Mutating a Minibinder Against a Release Factor Domain Protein

The target is a Lentisphaerota protein containing a prokaryotic-type class I peptide chain release factor domain, and our sequence may cover only part of it.

Target sequence: MNQRNKWLSSTDEELFRSCRMQAFKASGHGGQKVNKTSSAVRIVHEPSGIEATSSETRSQHENRHHALKKLRMKIALEIRSEEKSAIDNFQISMSNPAYPLFVALLLDELHRFGFRLAESAKSLGLSTGQLVRHLERDPELWQKVNSERKTNGLKQLLKN

Starting binder, 63 residues: QPKLSVEDMPPELKEKLKQAKTFDELLEVYVEFREQGNKGMNYEEFVKQARKYVPEAFRKRLQ

Predicted structure:
């Protein structure tokens, strides 16, 4: 298993061993403080240098969990692999801890075929419509795919 | 502190970069570059600088 996939398939405890965390007091929009405690977190994944923050709750523990998910998504969006890995669950929900790995594997296949949907979907064993539905439900993934399609000279995908 | 460029990396690591044929090999070089203390360059910037050192066939895939 390549290094990216090891990171994305690891538990929170395993991934966090390679991270540094800073707690801080978050400000709301307009400079207002969210709370009086340092519950906001910034994590840095030392091997990749990728960072994520969360100030979504008053709990540092919950914010660490949220930040680790954001970190996994950033890894999935930013780091490609040519290693072919089978996707064994196309019914995965976005809340599943394995969702960032699913995103990474979708993007690898898209990248292999220049972000052309028909070829990518065929290689994944999906119809084009099924592939589009996986992309549409995730705004970050949708934006990433359209950005890459633009770089490849392709028409942007439109939602209804 | 000054940020080291990919051009300034140690010769052994630069040779690994020149022979990197896959994203996985490129990532290994980047992780090692960071382990040596070079933490001012993120992955996106590293890949941009690395393009001119990797083999031609792989360079086309870094876009």
């Amino acid at each position: 298993m390549n290094q990216r996939n090891k990171w994305l398939s690891s538990t929170d405890e395993e991934l966090f061993r390679s991270c540094r965390m800073q707690a801080f007091k978050a400000s709301g929009h307009g400079g207002q403080k969210v709370n009086k405690t340092s519950s906001a977190v910034r994590i840095v994944h030392e091997p990749s240098g990728i960072e994520a923050t969360s100030s979504e709750t008053r709990s540092q523990h919950e914010n660490r969990h949220h930040a680790l998910k954001k970190l996994r998504m950033k890894i999935a969006l930013e780091i490609r692999s040519e290693e072919k890995s089978a996707i064994d669950n196309f019914q995965i929900s976005m809340s599943n801890p394995a969702y960032p790995l699913f995103v990474a594997l979708l993007l690898d296949e898209l990248h292999r075929f220049g972000f052309r949907l028909a070829e990518s979907a065929k290689s994944l064993g999906l119809s084009t419509g099924q592939l589009v539905r996986h992309l549409e439900r995730d705004p970050e993934l949708w934006q990433k795919v359209n950005s890459e399609r633009k770089t490849n000279g392709l028409k942007q995908l439109l939602k209804n | 502190q000054p940020k080291l460029s990919v051009e300034d990396m140690p010769p052994e690591l630069k040779e690994k970069l020149k022979q990197a044929k896959t994203f996985d090999e490129l990532l290994e070089v980047y992780v090692e570059f960071r382990e040596q203390g070079n933490k001012g360059m993120n992955y996106e910037e590293f890949v941009k600088q690395a393009r001119k050192y990797v083999p031609e066939a792989f360079r086309k895939r870094l876009q």

The site on the target includes a loop from Glu46 to Ser48, the strand that follows it, and a stretch from Glu78 to Glu83, with Trp7 and His111 contributed by helices. Every structure and outcome here is a computer prediction, untested by experiment. Each design mutates the parent, meaning the best binder so far, and is judged against it.

Q: Up, down or flat: what does Asn42→Lys, in a binder loop, do to predicted binding?

A: Up. Neither side chain touches the target steadily, so the contacts don't explain the gain. Lys42 joins the parent.

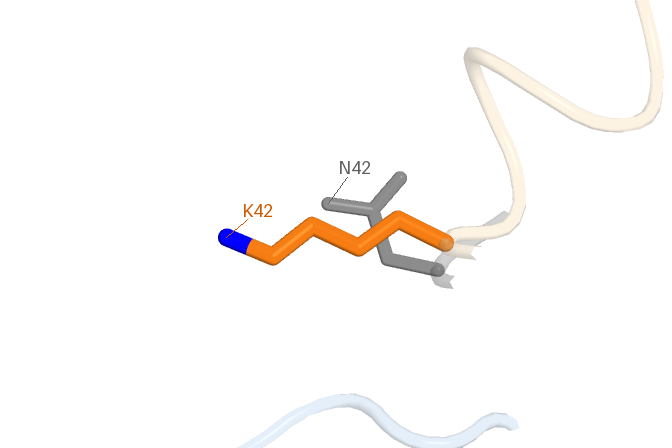
Asn42→Lys, with the old side chain gray and the new one orange; target residues, blue in these close-ups, are too distant to appear. Dashes in these pictures mark polar contacts in a single prediction; the description keeps to bonds found in a majority of the models.

Q: Does Val31→Ile, in helix 2, raise predicted binding?

A: It doesn't; binding is flat. Valine rests against target Trp7 and Pro47, while the slightly larger isoleucine touches only Trp7. Binder Arg61 adds contacts with target Glu82 and His111, to no net benefit. The parent stands.

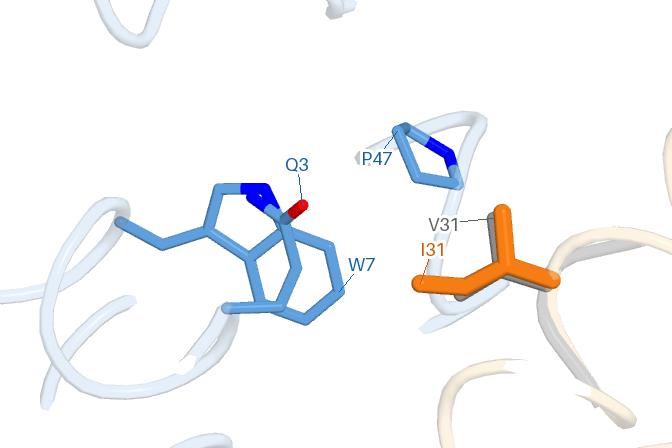
Val31→Ile beside target Gln3, Trp7 and Pro47.

Q: Were the binder to carry Arg34→Leu in helix 2, how would it fare?

A: Likely far worse than the parent. Arginine forms a salt bridge with target Glu46, hydrogen-bonds to its backbone and lies along Ser48 and Gly49. Leucine can make neither polar link, which may be why no reliable binding arrangement emerges.

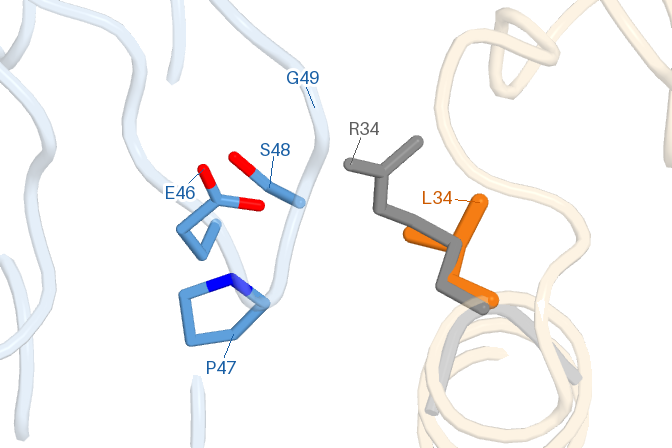
Arg34→Leu drawn on the parent's pose, with target Glu46 through Gly49.

Q: Keep, cut or indifferent: what is the call on Gln63→Thr, at the binder's C-terminus?

A: Indifferent; predicted binding is flat. Glutamine only grazes target Thr151 and threonine has no lasting contact, so little seems at stake. Gln63 stays.

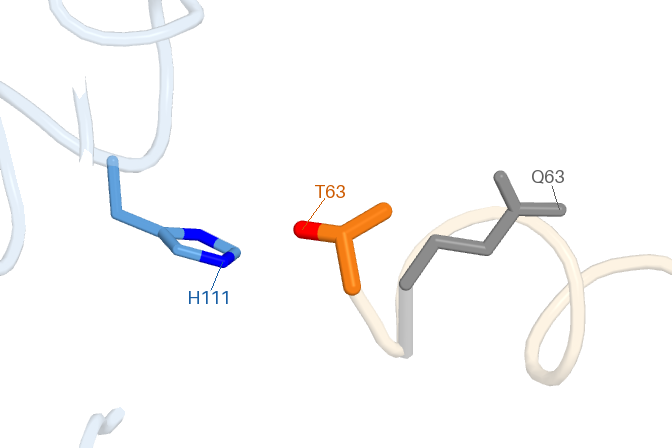
Gln63→Thr with target His111.

Q: Does Val31→Ile/Glu44→Leu help or harm predicted binding?

A: It helps. Ile31 keeps valine's contacts with target Trp7 and Pro47. In helix 3, Glu44 has no steady partner, whereas Leu44 leans against target Glu78, plausibly because it brings no repelling charge. The backbone of binder Arg61 also bonds to target His111. Since Ile31 alone is flat, the gain probably comes from Leu44 or the pairing. Both carry forward.

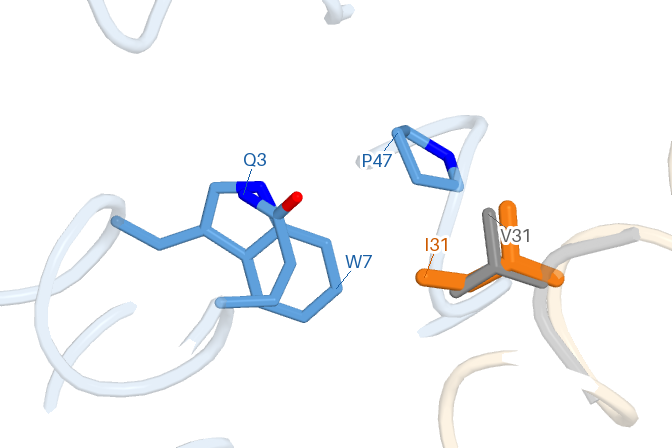
The Val31→Ile mutation of this pair, with target Gln3, Trp7 and Pro47.

Q: Is Lys60→Arg, in helix 4, predicted to strengthen or weaken binding?

A: Neither. One positive side chain replaces another, and neither engages the target steadily. Lys60 stays.

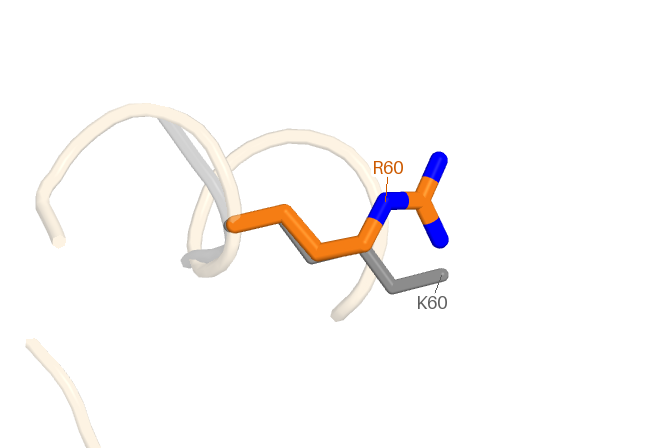
Lys60→Arg, with no target residue near enough to draw.

Q: Which way does Tyr43→Thr, in helix 3, move predicted binding?

A: Far down. The tyrosine sits against target Ile79, a hydrophobic partner that short threonine probably cannot reach. The variant has no dependable pose, so its contacts are unknown.

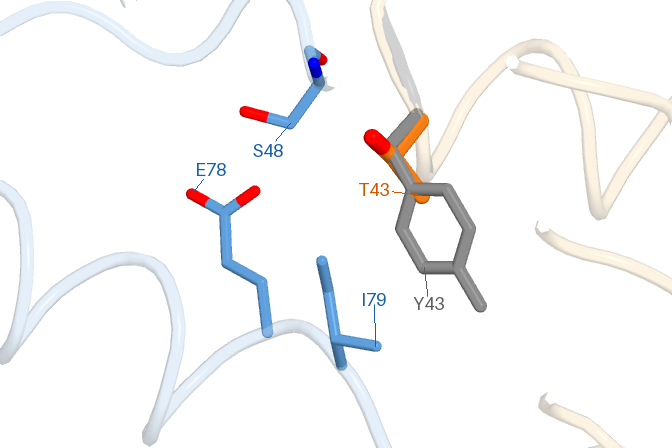
Tyr43→Thr drawn on the parent's pose, with target Ser48, Glu78 and Ile79.

Q: Does Asp24→His, in helix 2, raise predicted binding?

A: It doesn't; it lowers it sharply. Aspartate touches target Asn2 and hydrogen-bonds to Ser81, though it lies near the like charge of Glu83. Histidine removes that repulsion but keeps only the Asn2 contact. The hydrogen bond apparently matters more than the awkward charge.

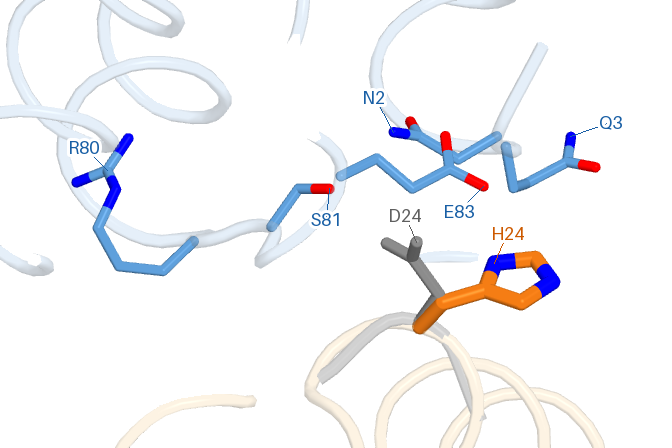
Asp24→His among target Asn2, Gln3, Arg80, Ser81 and Glu83.

Q: How would a binder with Phe23→Lys/Tyr30→Gln, both in helix 2, fare?

A: Likely far worse than the parent. Phe23 nestles against target Arg80, Glu82 and His111, with its backbone bonded to Glu82. Lysine keeps most of this but trades packing against His111 for a hydrogen bond. Gln30 retains tyrosine's bond to the backbone of target Ser48 without the packing, while binder Tyr43 gains a backbone bond there. Either mutation could be responsible.

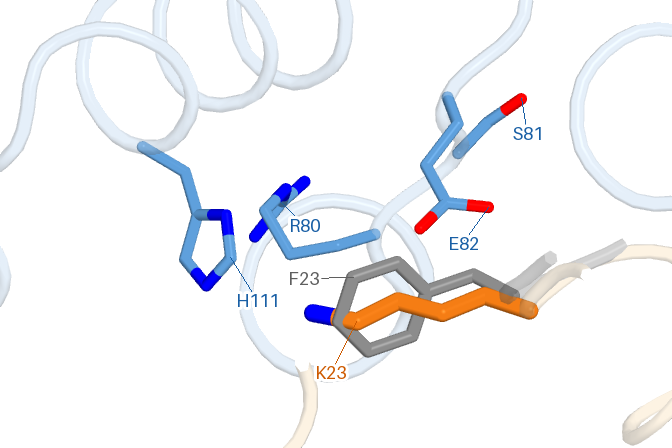
Phe23→Lys with target Arg80, Ser81, Glu82 and His111.

Q: What is the call on Ile31→Trp/Tyr43→Met?

A: Cut; predicted binding worsens greatly. The binder adopts a different pose. Position 31 leaves target Trp7 and Pro47 for Lys155, Gln156 and Leu158, and position 43 leaves target Ile79 for Val132 and Leu157. Tryptophan may be too bulky for the original site, or the tyrosine may be missed.

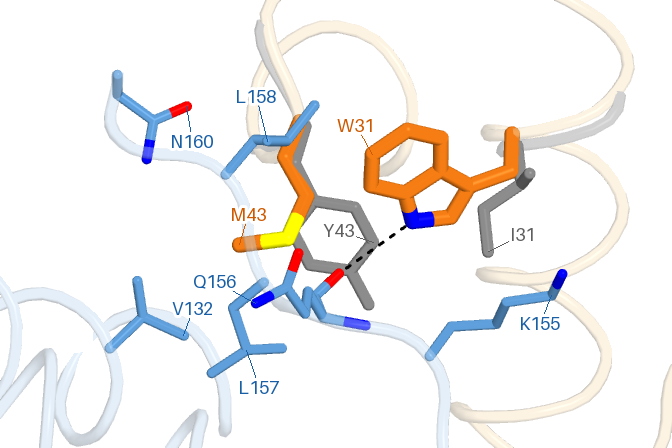
Ile31→Trp/Tyr43→Met, with the old binder laid onto the new pose, near target Val132 and Lys155 through Leu158.

Q: Does Phe23→Trp/Tyr43→Phe help or harm predicted binding?

A: It harms it badly, although both positions stay aromatic. Trp23 keeps phenylalanine's contacts, but Phe43 merely brushes target Glu78 and Ile79. Binder Leu44 loses target Glu78, and binder Arg61 loses target His111. The loosening around helix 3 suggests tyrosine's hydroxyl matters, though the larger ring at 23 could also be the cause.

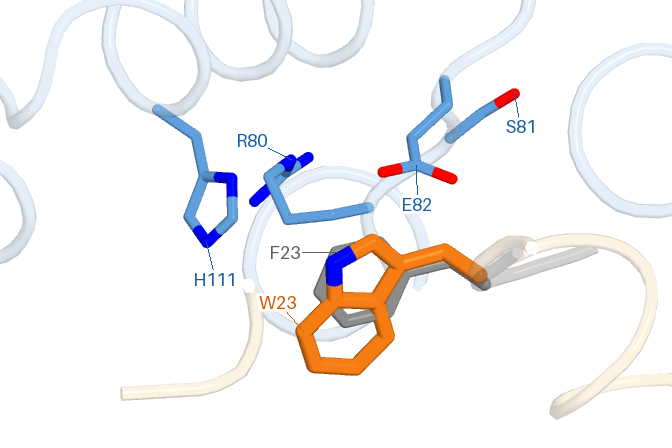
Phe23→Trp with target Arg80, Ser81, Glu82 and His111.

Q: Is Arg34→Phe predicted to strengthen or weaken binding?

A: To weaken it greatly, with no trustworthy pose. Like leucine, phenylalanine offers no charge or side-chain hydrogen bond to target Glu46, and a ring appears to be no compensation.

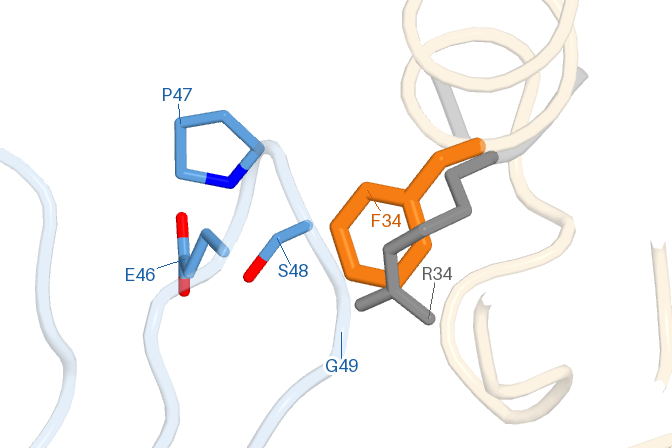
Arg34→Phe with target Glu46 through Gly49.

Q: Up, down or flat in the prediction: Asp24→Leu/Arg61→Tyr?

A: Far down, and the binder cannot be placed with confidence. Leucine cannot reproduce Asp24's hydrogen bond to target Ser81, and tyrosine, in helix 4, cannot reproduce Arg61's salt bridge to target Glu82. We can't divide the blame, though replacing Asp24 alone has already proved costly.

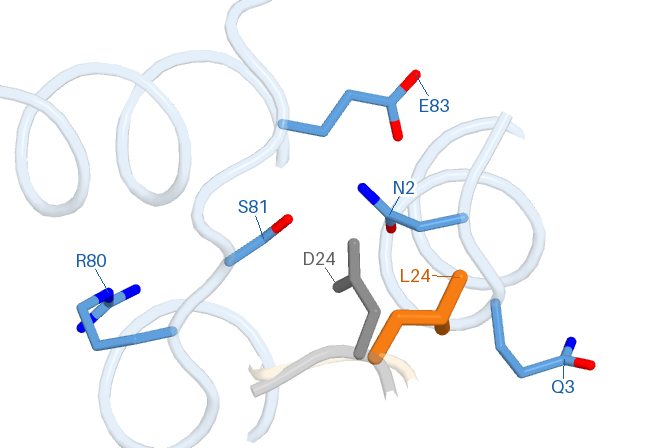
Asp24→Leu drawn on the parent's pose, with target Asn2, Ser81 and Glu83.

Q: Does Leu27→Tyr/Tyr43→His raise predicted binding?

A: It doesn't; binding falls steeply and no convincing pose remains. In the parent, Leu27 in helix 2 touches target Trp7 and Ile79, and Tyr43 shares Ile79. Tyrosine at 27 may crowd this hydrophobic patch, while the smaller, more polar histidine may cover it poorly.

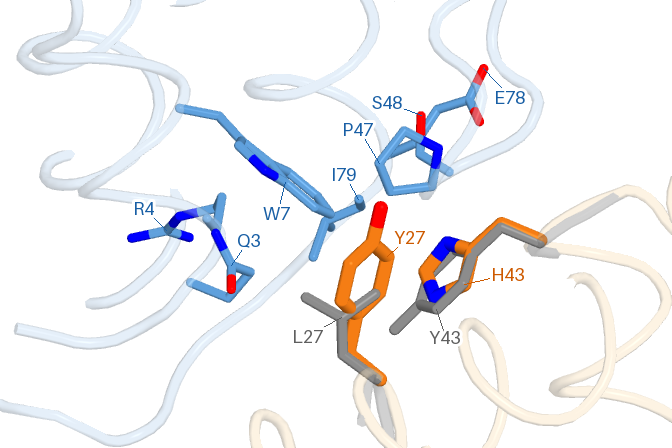
Leu27→Tyr/Tyr43→His drawn on the parent's pose, with target Trp7, Pro47, Ser48 and Ile79.

Q: Were the binder to carry Tyr30→Ala, how would it fare?

A: Likely better than the parent. Tyr30 lies against target Ser48 and bonds to its backbone, while alanine just grazes Pro47. The binder's Lys39 also loses its salt bridge to target Glu46. In exchange, binder Lys42 reaches target Gly49, and binder Tyr43 settles against target Ser48 with a backbone-to-backbone hydrogen bond. Removing the ring seems to let these neighbors move closer, and Gln30 comes with the same backbone bond. Ala30 joins the parent.

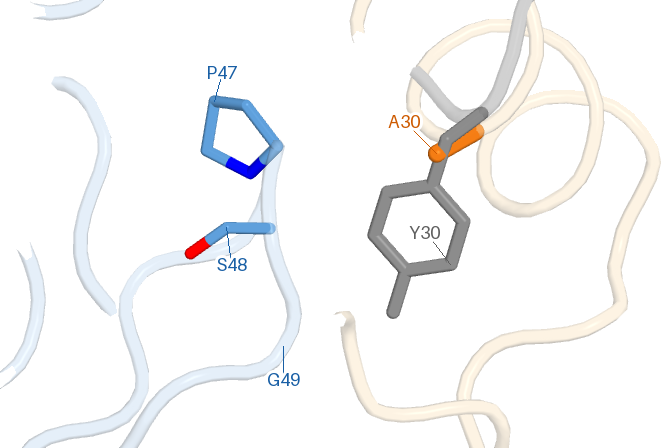
Tyr30→Ala with target Pro47, Ser48 and Gly49.

Q: Keep, cut or indifferent: Phe23→Tyr/Ala50→Ser?

A: Indifferent; predicted binding is flat. Tyr23 preserves phenylalanine's contacts with target Arg80, Glu82 and His111, and position 50, in helix 3, has no steady contact either way. Binder Lys39 regains target Glu46 while a few other contacts lapse. The parent stands.

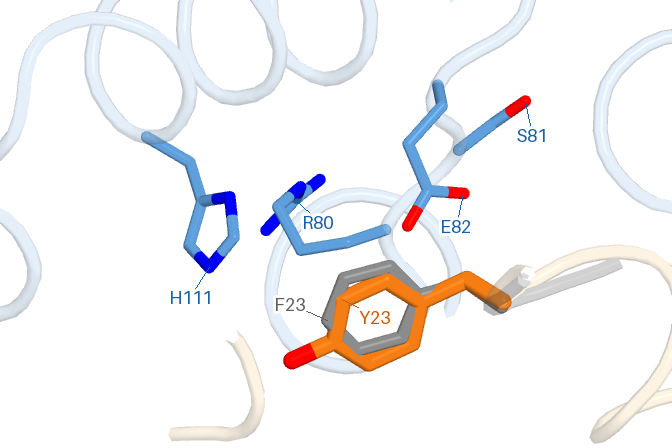
Phe23→Tyr with target Arg80, Ser81, Glu82 and His111.

Q: Does Phe23→Ser/Arg34→Tyr help or harm predicted binding?

A: It harms it severely. Ser23 adds a hydrogen bond to target Glu82 but stops packing against Glu82 and His111. Tyr34 still covers target Ser48 and Gly49 but loses both links to Glu46. The new contacts that binder Lys42 and Tyr43 make with that loop also weaken. Both mutations plausibly contribute.

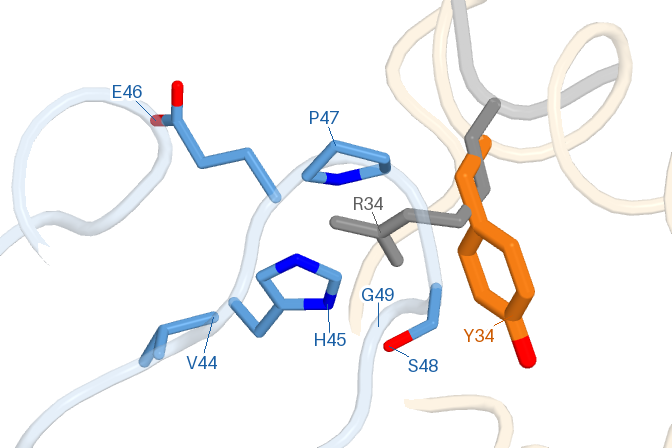
Arg34→Tyr with target Val44 through Gly49.

Q: Is Phe23→Glu predicted to strengthen or weaken binding?

A: To weaken it. Glutamate touches target Arg80 and bonds to its backbone, but gives up Glu82 and His111. A negative charge beside target Glu82 is probably a poor substitute for a broad ring.

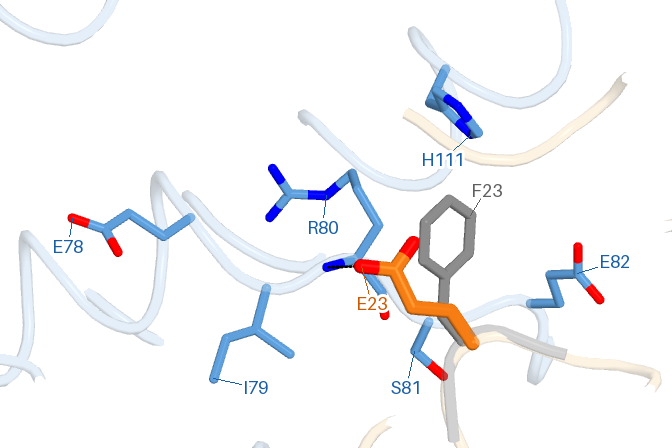
Phe23→Glu with target Arg80, Glu82 and His111 among its neighbors.

Q: Which way does Phe23→Leu move predicted binding?

A: Down. Leucine keeps the contacts with target Arg80 and Glu82, including the backbone bond, but no longer reaches His111. Hydrophobicity alone seems insufficient here.

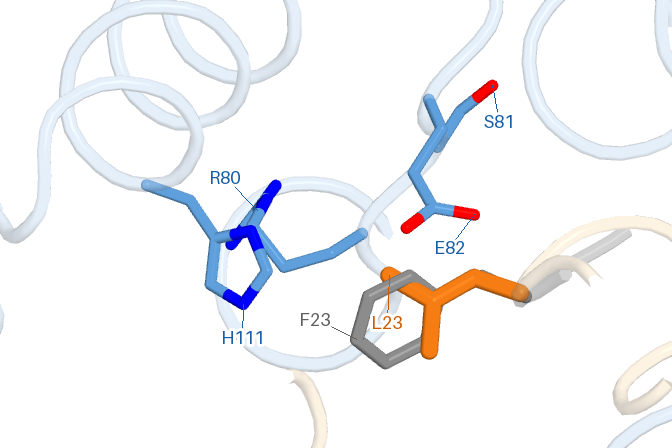
Phe23→Leu with target Arg80, Ser81, Glu82 and His111.

The best design overall carries Tyr30→Ala/Val31→Ile/Asn42→Lys/Glu44→Leu. It is predicted to bind far better than the start, with a confidently modelled interface in which Lys42 now forms a salt bridge to target Glu51.

Final binder: QPKLSVEDMPPELKEKLKQAKTFDELLEVAIEFREQGNKGMKYLEFVKQARKYVPEAFRKRLQ

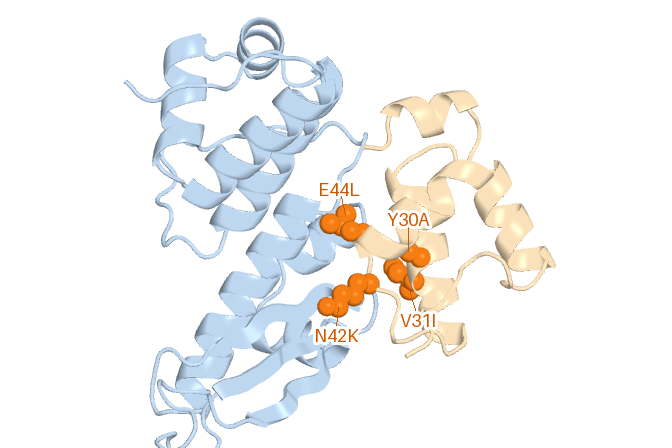
The final complex, target pale blue and binder pale orange, with side chains that differ from the start as orange spheres.

So what does this target want? The predictions favor a phenylalanine-sized ring at binder position 23, spanning target Arg80, Glu82 and His111, with tyrosine also tolerated. They favor Asp24 for its hydrogen bond to target Ser81, and Arg34 for its two links to target Glu46. Aliphatic side chains at 27 and 31 cover target Trp7, while Tyr43 covers target Ile79 and bonds through its backbone to Ser48.

Around that core, the predictions favor a small residue at 30, lysine at 42 and leucine at 44. Arg61 pairs with target Glu82, though it is never changed alone, and the mutations tried at 50, 60 and 63 appear to matter little. The predictions argue against uncharged replacements for Arg34, giving up Asp24 to relieve its charge repulsion, and removing the ring at 23. Every design that replaces Tyr43 or puts a bulky ring at 27 or 31 is also predicted to bind far worse, although only the threonine at 43 is tested on its own.